# Minibinder mutations at the surface of a JAB domain-containing protein

The target was a bacterial JAB domain-containing protein.

Target sequence: MLFIELISLGTINATLVEPMEVFSLALQKRAVKIMLCHNHPSGELTPSENDKNLTDRLIQVGIIVNTHVIDHLIISDKSYLSFANTGLLQELEKSTKYVPKYVLEQRLKKEAAEIAKRNEKIEIAKNLKRKGIDTGTIADSTGLTIEEVEKLRVKNK

Starting minibinder: SPPYRFDKNEDGWMVVMMRPSLYSEKRGLEDLARAVAPVPPAAARDLEERARRVQRAIEAEEAAQ

A model of the two together, with the target as the first chain:
């Protein structure tokens, strides 16, 4: 199910959005993806530091609770800015500013495990290639792409 | 259709929430496109193009059945 919610926490100079409110509602609606849309009546499209910090915080909490922010649009009367289209979303996704240390450690352990698993697949593929197994069979057996297998170098010993 | 309309004269946030299906994602993008379409039209066009990509993904899944 899809719905749009207007969330405004009103301040003198800015509307604030709290992660607890956003993700509590997402849980109630069984959402797994969210898109943010924020209007700037002034016409300014450049994200403020507050816009970036809020978005960064929502992205990082969303990763933890498995409800992902897929974009943030800043809208004015003539134009818009997409965080995803400009690359800013991807930059914030890599940020550690609002990630608790234990979450960062779990991410690093997961990344290290994925690197080790990939390295193991590469070594298996090299061994099969050394034995003369065809590229297609190697790719099927290891999960590597045909291009990845073709690029592997094997020693002539 | 969504009950909300973009108010270009007021600060505010809209949050579109999508369930785990290509249909929900397509409908979310379409509903947001309608909510922002009066101004600015470029945002609605971007969102409509994203919805068309999701529709092509739906059609590809159906063709594989």
């Amino acid at each position: 199910m899809l719905f749009i919610e207007l969330i405004s926490l009103g301040t003198i100079n800015a509307t604030l959005v709290e992660p607890m409110e956003v993700f509590s509602l997402a849980l109630q609606k069984r959402a797994v993806k969210i898109m943010l849309c924020h209007n700037h009546p002034s016409g300014e499209l450049t994200p403020s530091e507050n816009d970036k910090n809020l978005t960064d915080r929502l992205i990082q909490v969303g990763i933890i609770v498995n409800t992902h922010v897929i974009d943030h649009l800043i809208i004015s009367d003539k134009s818009y800015l997409s965080f995803a289209n400009t690359g800013l979303l991807q930059e914030l996704e890599k940020s550690t500013k609002y990630v608790p240390k234990y979450v960062l450690e779990q991410r690093l352990k997961k990344e290290a495990a994925e690197i080790a698993k990939r390295n193991e697949k590469i070594e298996i593929a090299k061994n099969l290639k050394r034995k003369g197994i065809d590229t297609g069979t190697i790719a099927d057996s290891t999960g590597l792409t045909i291009e990845e297998v073709e690029k592997l170098r094997v020693k002539n010993k | 259709s969504p009950p909300y309309r973009f108010d270009k004269n007021e600060d505010g946030w809209m949050v579109v929430m999508m369930r785990p299906s290509l249909y929900s994602e397509k409908r979310g993008l379409e509903d947001l496109a309608r909510a922002v379409a009066p101004v600015p039209p470029a945002a609605a066009r971007d969102l409509e193009e994203r919805a068309r990509r999701v529709q092509r993904a739906i059609e590809a899944e159906e063709a594989a059945q």

All structures and binding effects described here were computed, and would need confirming by experiment.

(1) The M17F/P20V mutations were predicted to leave affinity essentially unchanged. On the binder's strand, F17 kept methionine's backbone hydrogen bond to target F3 and its contacts with target L25, A26, A31 and I34, trading packing against F3 for E5 and K29. In the following loop, valine met target V32 as proline had. The starting design remained the current lead.

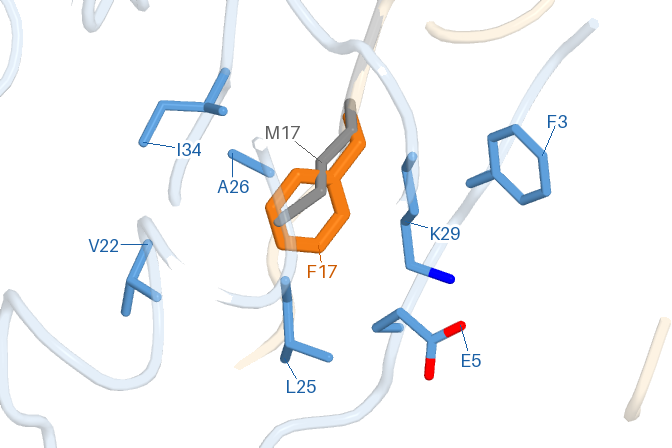
M17F near target F3, L25, A26, K29 and I34, with the old side chain gray, the new one orange and target residues blue. Throughout, dashed lines are the polar contacts of just the one model drawn; the text goes by what most predictions agree on, which may be fewer bonds.

(2) Per the model, F6H/M14T probably did not alter affinity. Histidine in the binder's first loop retained contact with target N39 and I75. On the strand, T14 shifted from target I4 to L6 while preserving the backbone bond to C37. Both sites seemed to tolerate some polarity.

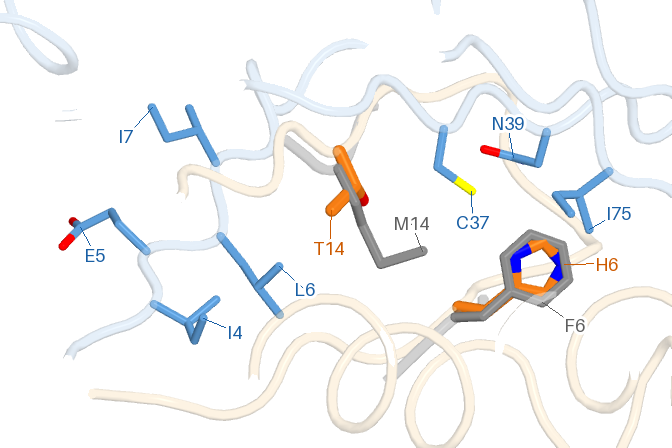
F6H and M14T with target I4, L6, C37, N39 and I75.

(3) With R27F/L32I, predicted binding came out weaker than for the current lead. Both sites lay in the binder's first helix, where residue 27 only grazed target L2 before and after. I32 lost leucine's contact with target M35, perhaps because its branch sits closer to the backbone. The salt bridge from binder E25 to target K33 also disappeared.

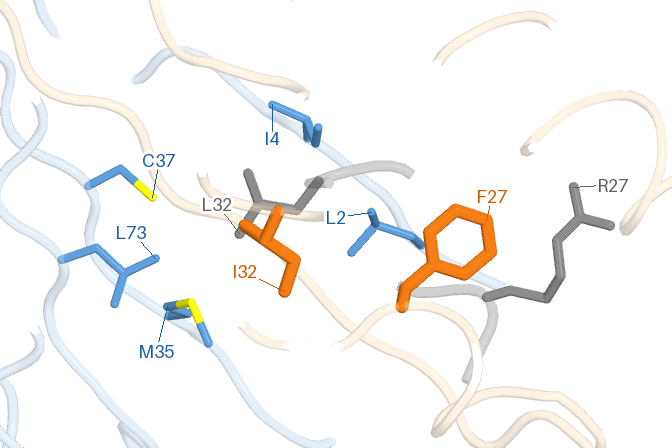
R27F and L32I with target L2, I4, M35 and C37.

(4) In this model, Y4K/K8V appeared to leave the binder no better or worse at binding. In its first loop, K4 exchanged tyrosine's contact with target I4 for a salt bridge to E5. V8 engaged target N39, S76 and D77, where lysine had made little contact. These additions brought no evident net benefit.

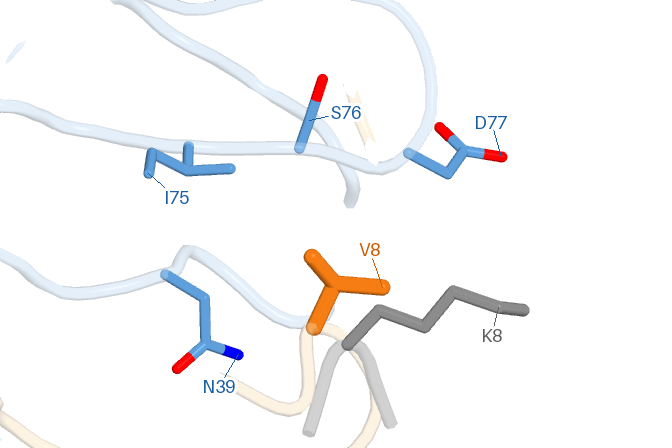
K8V beside target N39, I75, S76 and D77.

(5) The binder bearing P20E/A42G performed like the current lead in the prediction. Binder residue 20 still rested against target V32, while glycine in the second helix all but gave up alanine's contact with target Y80. That methyl group was apparently dispensable.

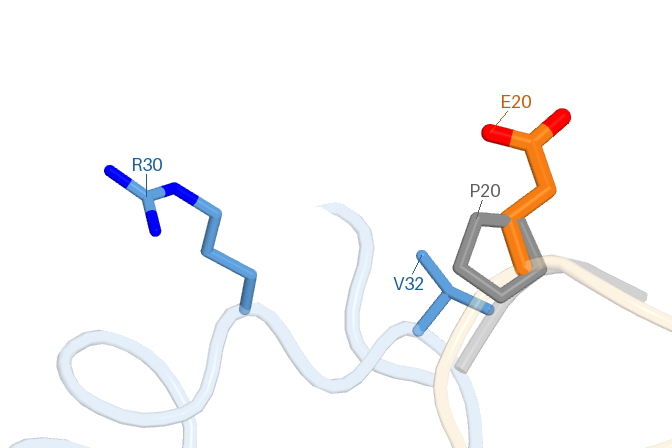
P20E beside target R30 and V32.

(6) The D7S/A43G mutations severely compromised predicted affinity. The binder's loop kept its backbone bond from residue 7 to target N39, but G43 in the second helix scarcely reached target Y80. Losing this packing, together with glycine's poor helix propensity, might explain the drop, although D7S could not be excluded.

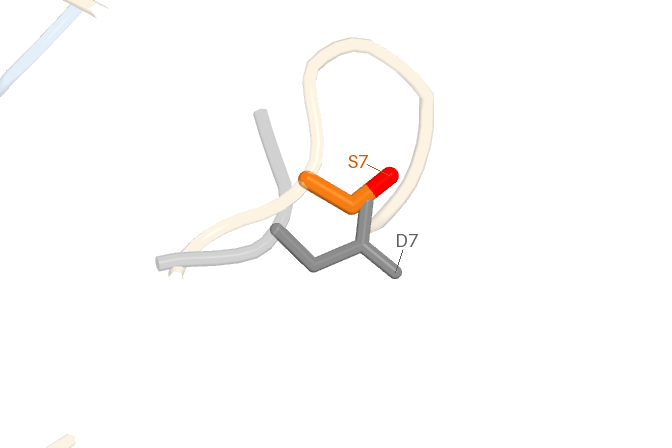
The D7S site, with no target residue near enough to be drawn.

(7) Per the model, W13Y/L47Q probably lowered affinity sharply, and no reliable bound arrangement emerged. On the binder's strand, W13 had lain against target V17, L36, H38, L54 and H72; in its second helix, L47 had covered target M35 and L73. A smaller ring and a polar amide plausibly suited these largely hydrophobic sites poorly, though their effects were not separated.

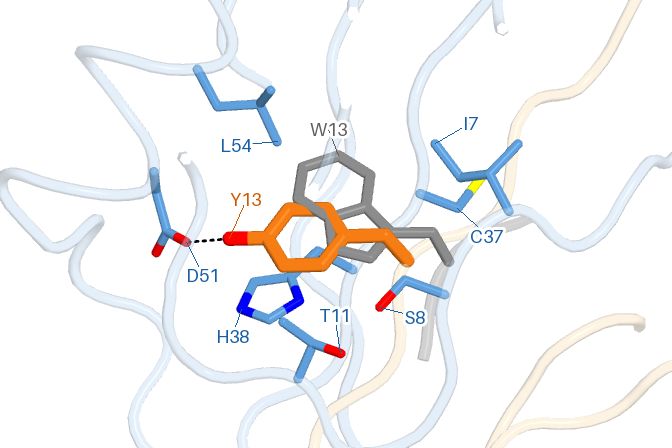
W13Y with target I7, H38, D51 and L54.

(8) With R27W/L47F, computed binding came out much weaker than for the current lead. Binder W27 made only a glancing contact with target I4. F47 added target C37 to leucine's partners, M35 and L73, but the strand's contacts shifted and binder E25 again lost target K33. The ring at 47 may have crowded a site fitted to leucine, or removing R27 may have unsettled the first helix.

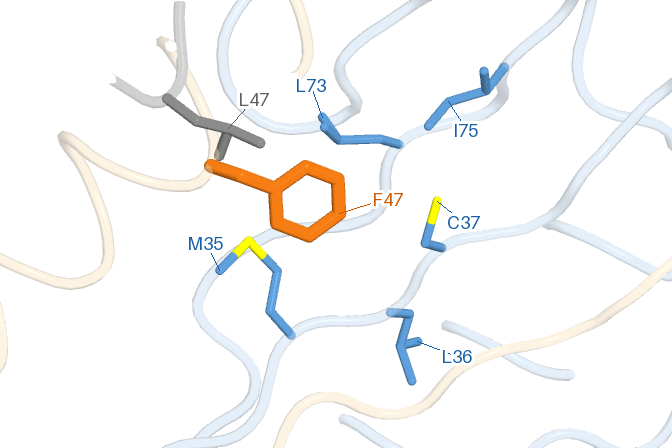
L47F against target M35, C37, L73 and I75.

(9) In this model, N9V/V16A appeared to make no difference to binding. Binder loop residue 9 stayed at the fringe of target P41. On the strand, A16 lost contact with target I4 but kept the backbone bond to M35, suggesting that the main chain mattered more here than the side chain.

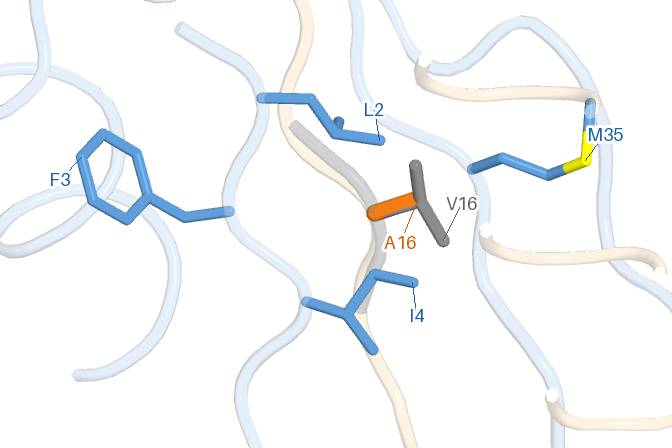
V16A near target F3, I4 and M35.

(10) The binder bearing D11Y/L29F outperformed the current lead in the prediction and replaced it. Aspartate in the binder's loop had touched only target P41; tyrosine also lay against I12 and H40 and formed a backbone bond with G10. In the first helix, F29 retained target M35 and reached I70. Either ring, or both, could have helped by burying more surface.

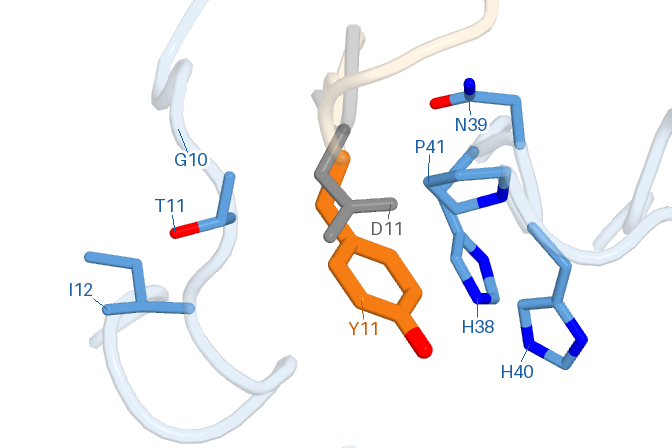
D11Y among target G10, I12, H40 and P41.

(11) The P20R/A43R mutations were predicted to impair affinity badly, and the model could not place the binder with confidence. Binder residue 20 had already accepted valine and glutamate beside target V32, so suspicion fell more on residue 43, where arginine may not have fitted against target Y80. With mutant 6, this hinted at a space sized for alanine.

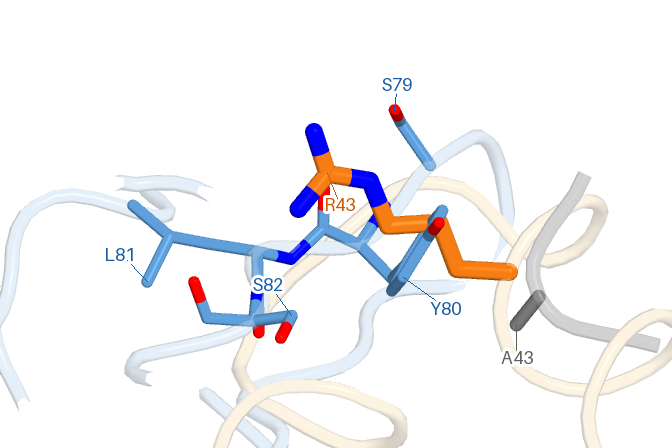
A43R near target S79, Y80 and S82, with the mutant laid onto the earlier design's pose.

(12) Per the model, Y11F/M17L probably had little effect on affinity. Binder F11 preserved tyrosine's interactions and added target A14, so the hydroxyl seemed unnecessary. L17 touched target F3, K29 and A31 as well as L25 and A26, a broader footprint than methionine's in the current lead, but with no apparent reward.

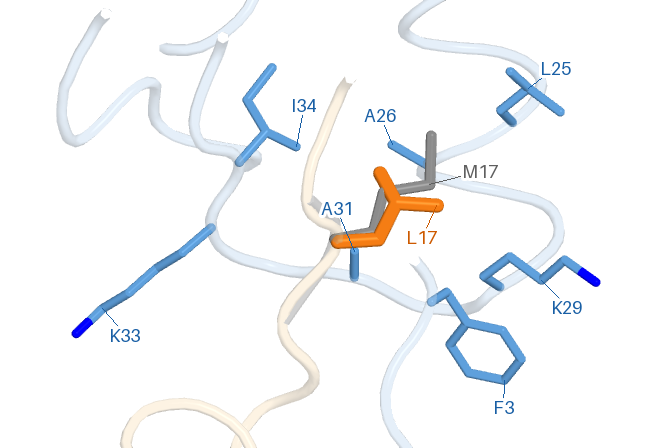
M17L among target F3, L25, A26, K29 and A31.

(13) With F6V/M18F, modelled binding came out weaker than for the current lead. Binder F6 had spanned target C37, H38, N39 and I75, whereas valine reached only N39. At the strand's end, F18 added target I34 and M35 to methionine's contacts. Since histidine had been tolerated at 6, loss of a ring was a plausible cause, as was crowding at 18.

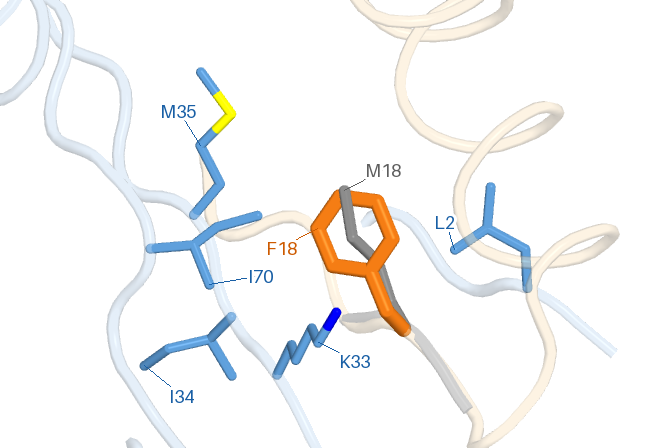
M18F beside target K33, I34, M35 and I70.

(14) In this model, Y11M/R27Y appeared to leave the binder far worse at binding. M11 moved its backbone bond from target G10 to I12, and the binder's strand lost backbone bonds to target E5, I7 and S8. Residue 27 shifted from target L2 to M1. All three aromatic replacements of R27 had now accompanied losses, though none was tested alone.

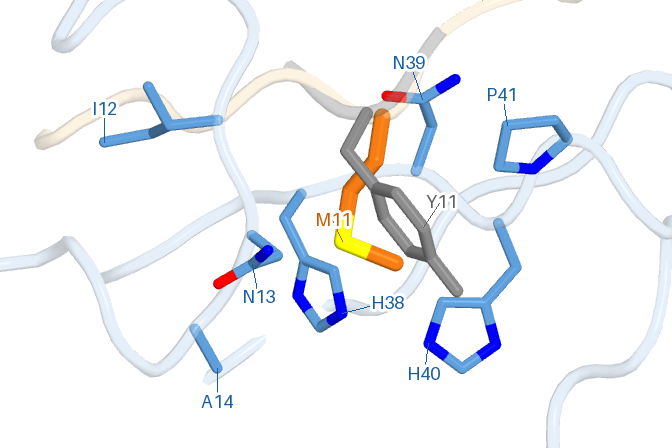
Y11M with target I12, N13, H38 and P41.

(15) The binder bearing M14I/M17F was predicted to outperform the current lead and became the new one. Binder I14 added contact with target L6, and F17 extended beyond target L25 and A26 to E5, K29, A31 and I34. M17F had brought no gain in mutant 1, so the benefit may have come from isoleucine, which favors strands, from the pairing, or from the changed background.

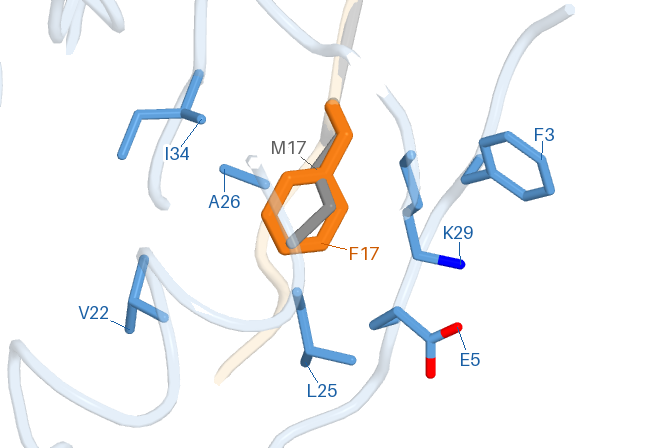
M17F among target E5, L25, A26, K29 and I34.

(16) The R19K/R50A mutations greatly reduced predicted affinity. Binder loop residue 19 exchanged an unfavorable approach to target R30 for a salt bridge with E5. In the second helix, however, A50 forfeited arginine's salt bridge to target D71 and hydrogen bond to S82, and binder D46 lost its bond to target N85. Dismantling this polar network was the likelier cause.

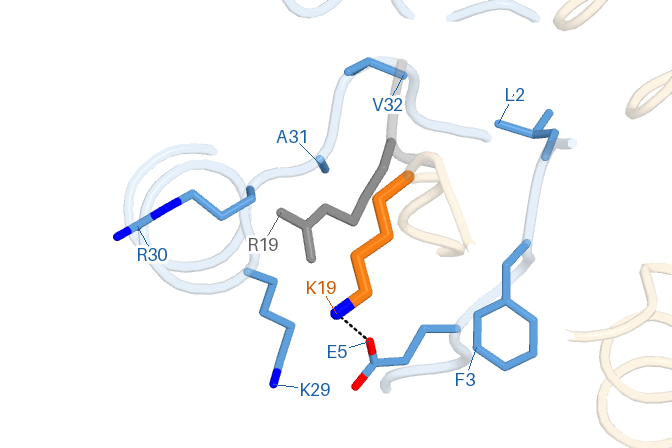
R19K near target E5, K29 and R30.

(17) Per the model, G12A/P40S probably boosted affinity, and this mutant became the current lead. At the start of the binder's strand, A12 kept glycine's backbone bonds to target N39. Between the helices, S40 gave up proline's packing against target K78 and S79 but hydrogen-bonded to the S79 backbone, while binder V39 settled against target I75 and S76. That bond, or a stiffer strand, may have helped.

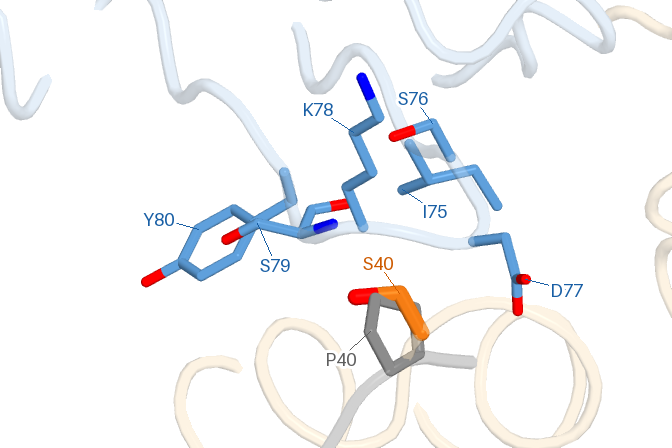
P40S beside target I75, S76, K78 and S79.

(18) With M18V/S40D, predicted binding came out far weaker than for the current lead. Binder V18 kept its backbone bonds but lost target I70, touching L2 instead. D40 bonded to the backbone of target S76 rather than S79, and binder V39 lost target I75 and S76. A shortened side chain at 18 or a poorly accommodated charge at 40 could have been responsible.

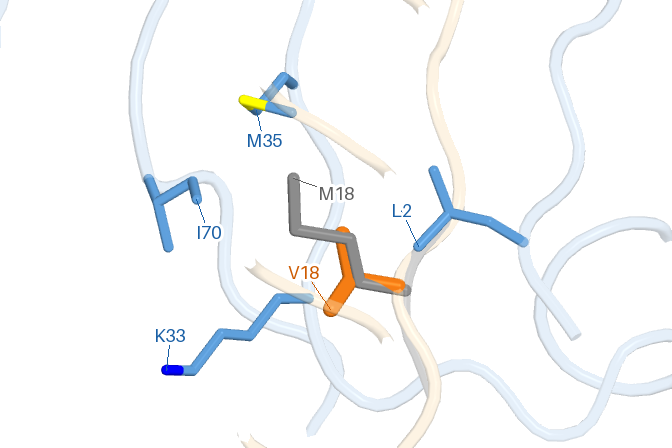
M18V with target L2, K33, M35 and I70.

(19) In this model, A12V/S40T appeared to leave binding about the same. Binder V12 kept its bonds to target N39 and added contact with L9. T40, like aspartate, bonded to the backbone of target S76, so that switch alone seemed insufficient to explain the previous loss. The current lead was retained.

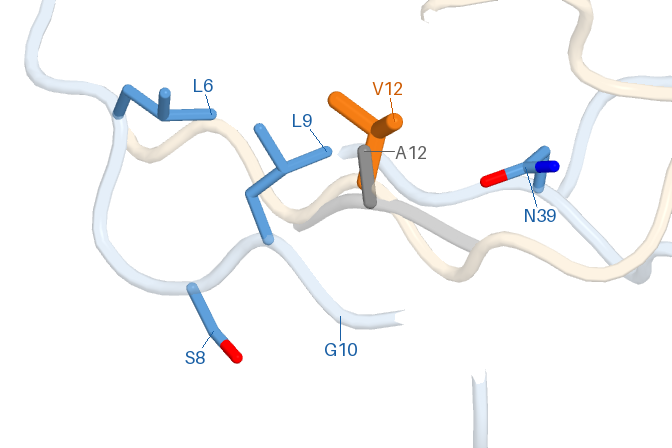
A12V near target L6, L9 and N39.

The best design was mutant 17, carrying D11Y/G12A/M14I/M17F/L29F/P40S. It was predicted to bind far better than the starting design, with a confidently modelled interface.

Final minibinder: SPPYRFDKNEYAWIVVFMRPSLYSEKRGFEDLARAVAPVSPAAARDLEERARRVQRAIEAEEAAQ

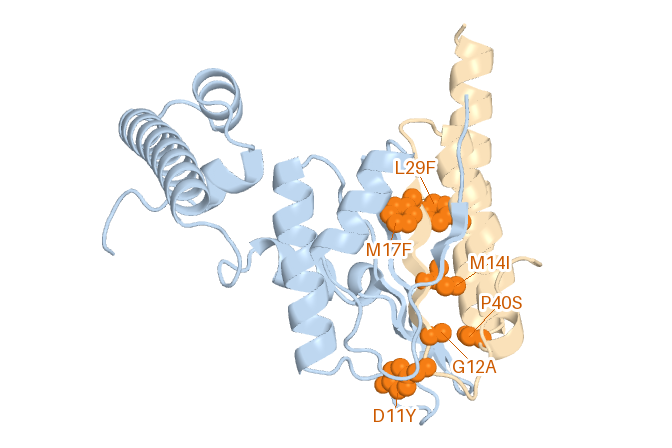
The final complex, with the target pale blue, the binder pale orange and side chains that differ from the start as orange spheres.

The predictions favored a binder strand, residues 12 to 18, paired through its backbone with target N39, C37, M35, K33 and V32. Along it they favored tryptophan at 13 against target V17, H38, L54 and H72, isoleucine at 14 together with phenylalanine at 17, and methionine at 18 reaching target I70. The preceding loop did best with rings at 6 and 11, flanking target N39 and P41.

In the binder's helices, the favored pattern was F29, L32 and L47 around target M35, A43 against target Y80, and D46 and R50 bonding to target N85, D71 and S82. The connecting loop suited a small hydroxyl side chain at 40. Because mutations came in pairs, individual assignments remained inferences. On that basis, the predictions argued against aromatics at 27, glycine or arginine at 43, glutamine or phenylalanine at 47, aspartate at 40, and shortening residues 6, 13, 18 or 50.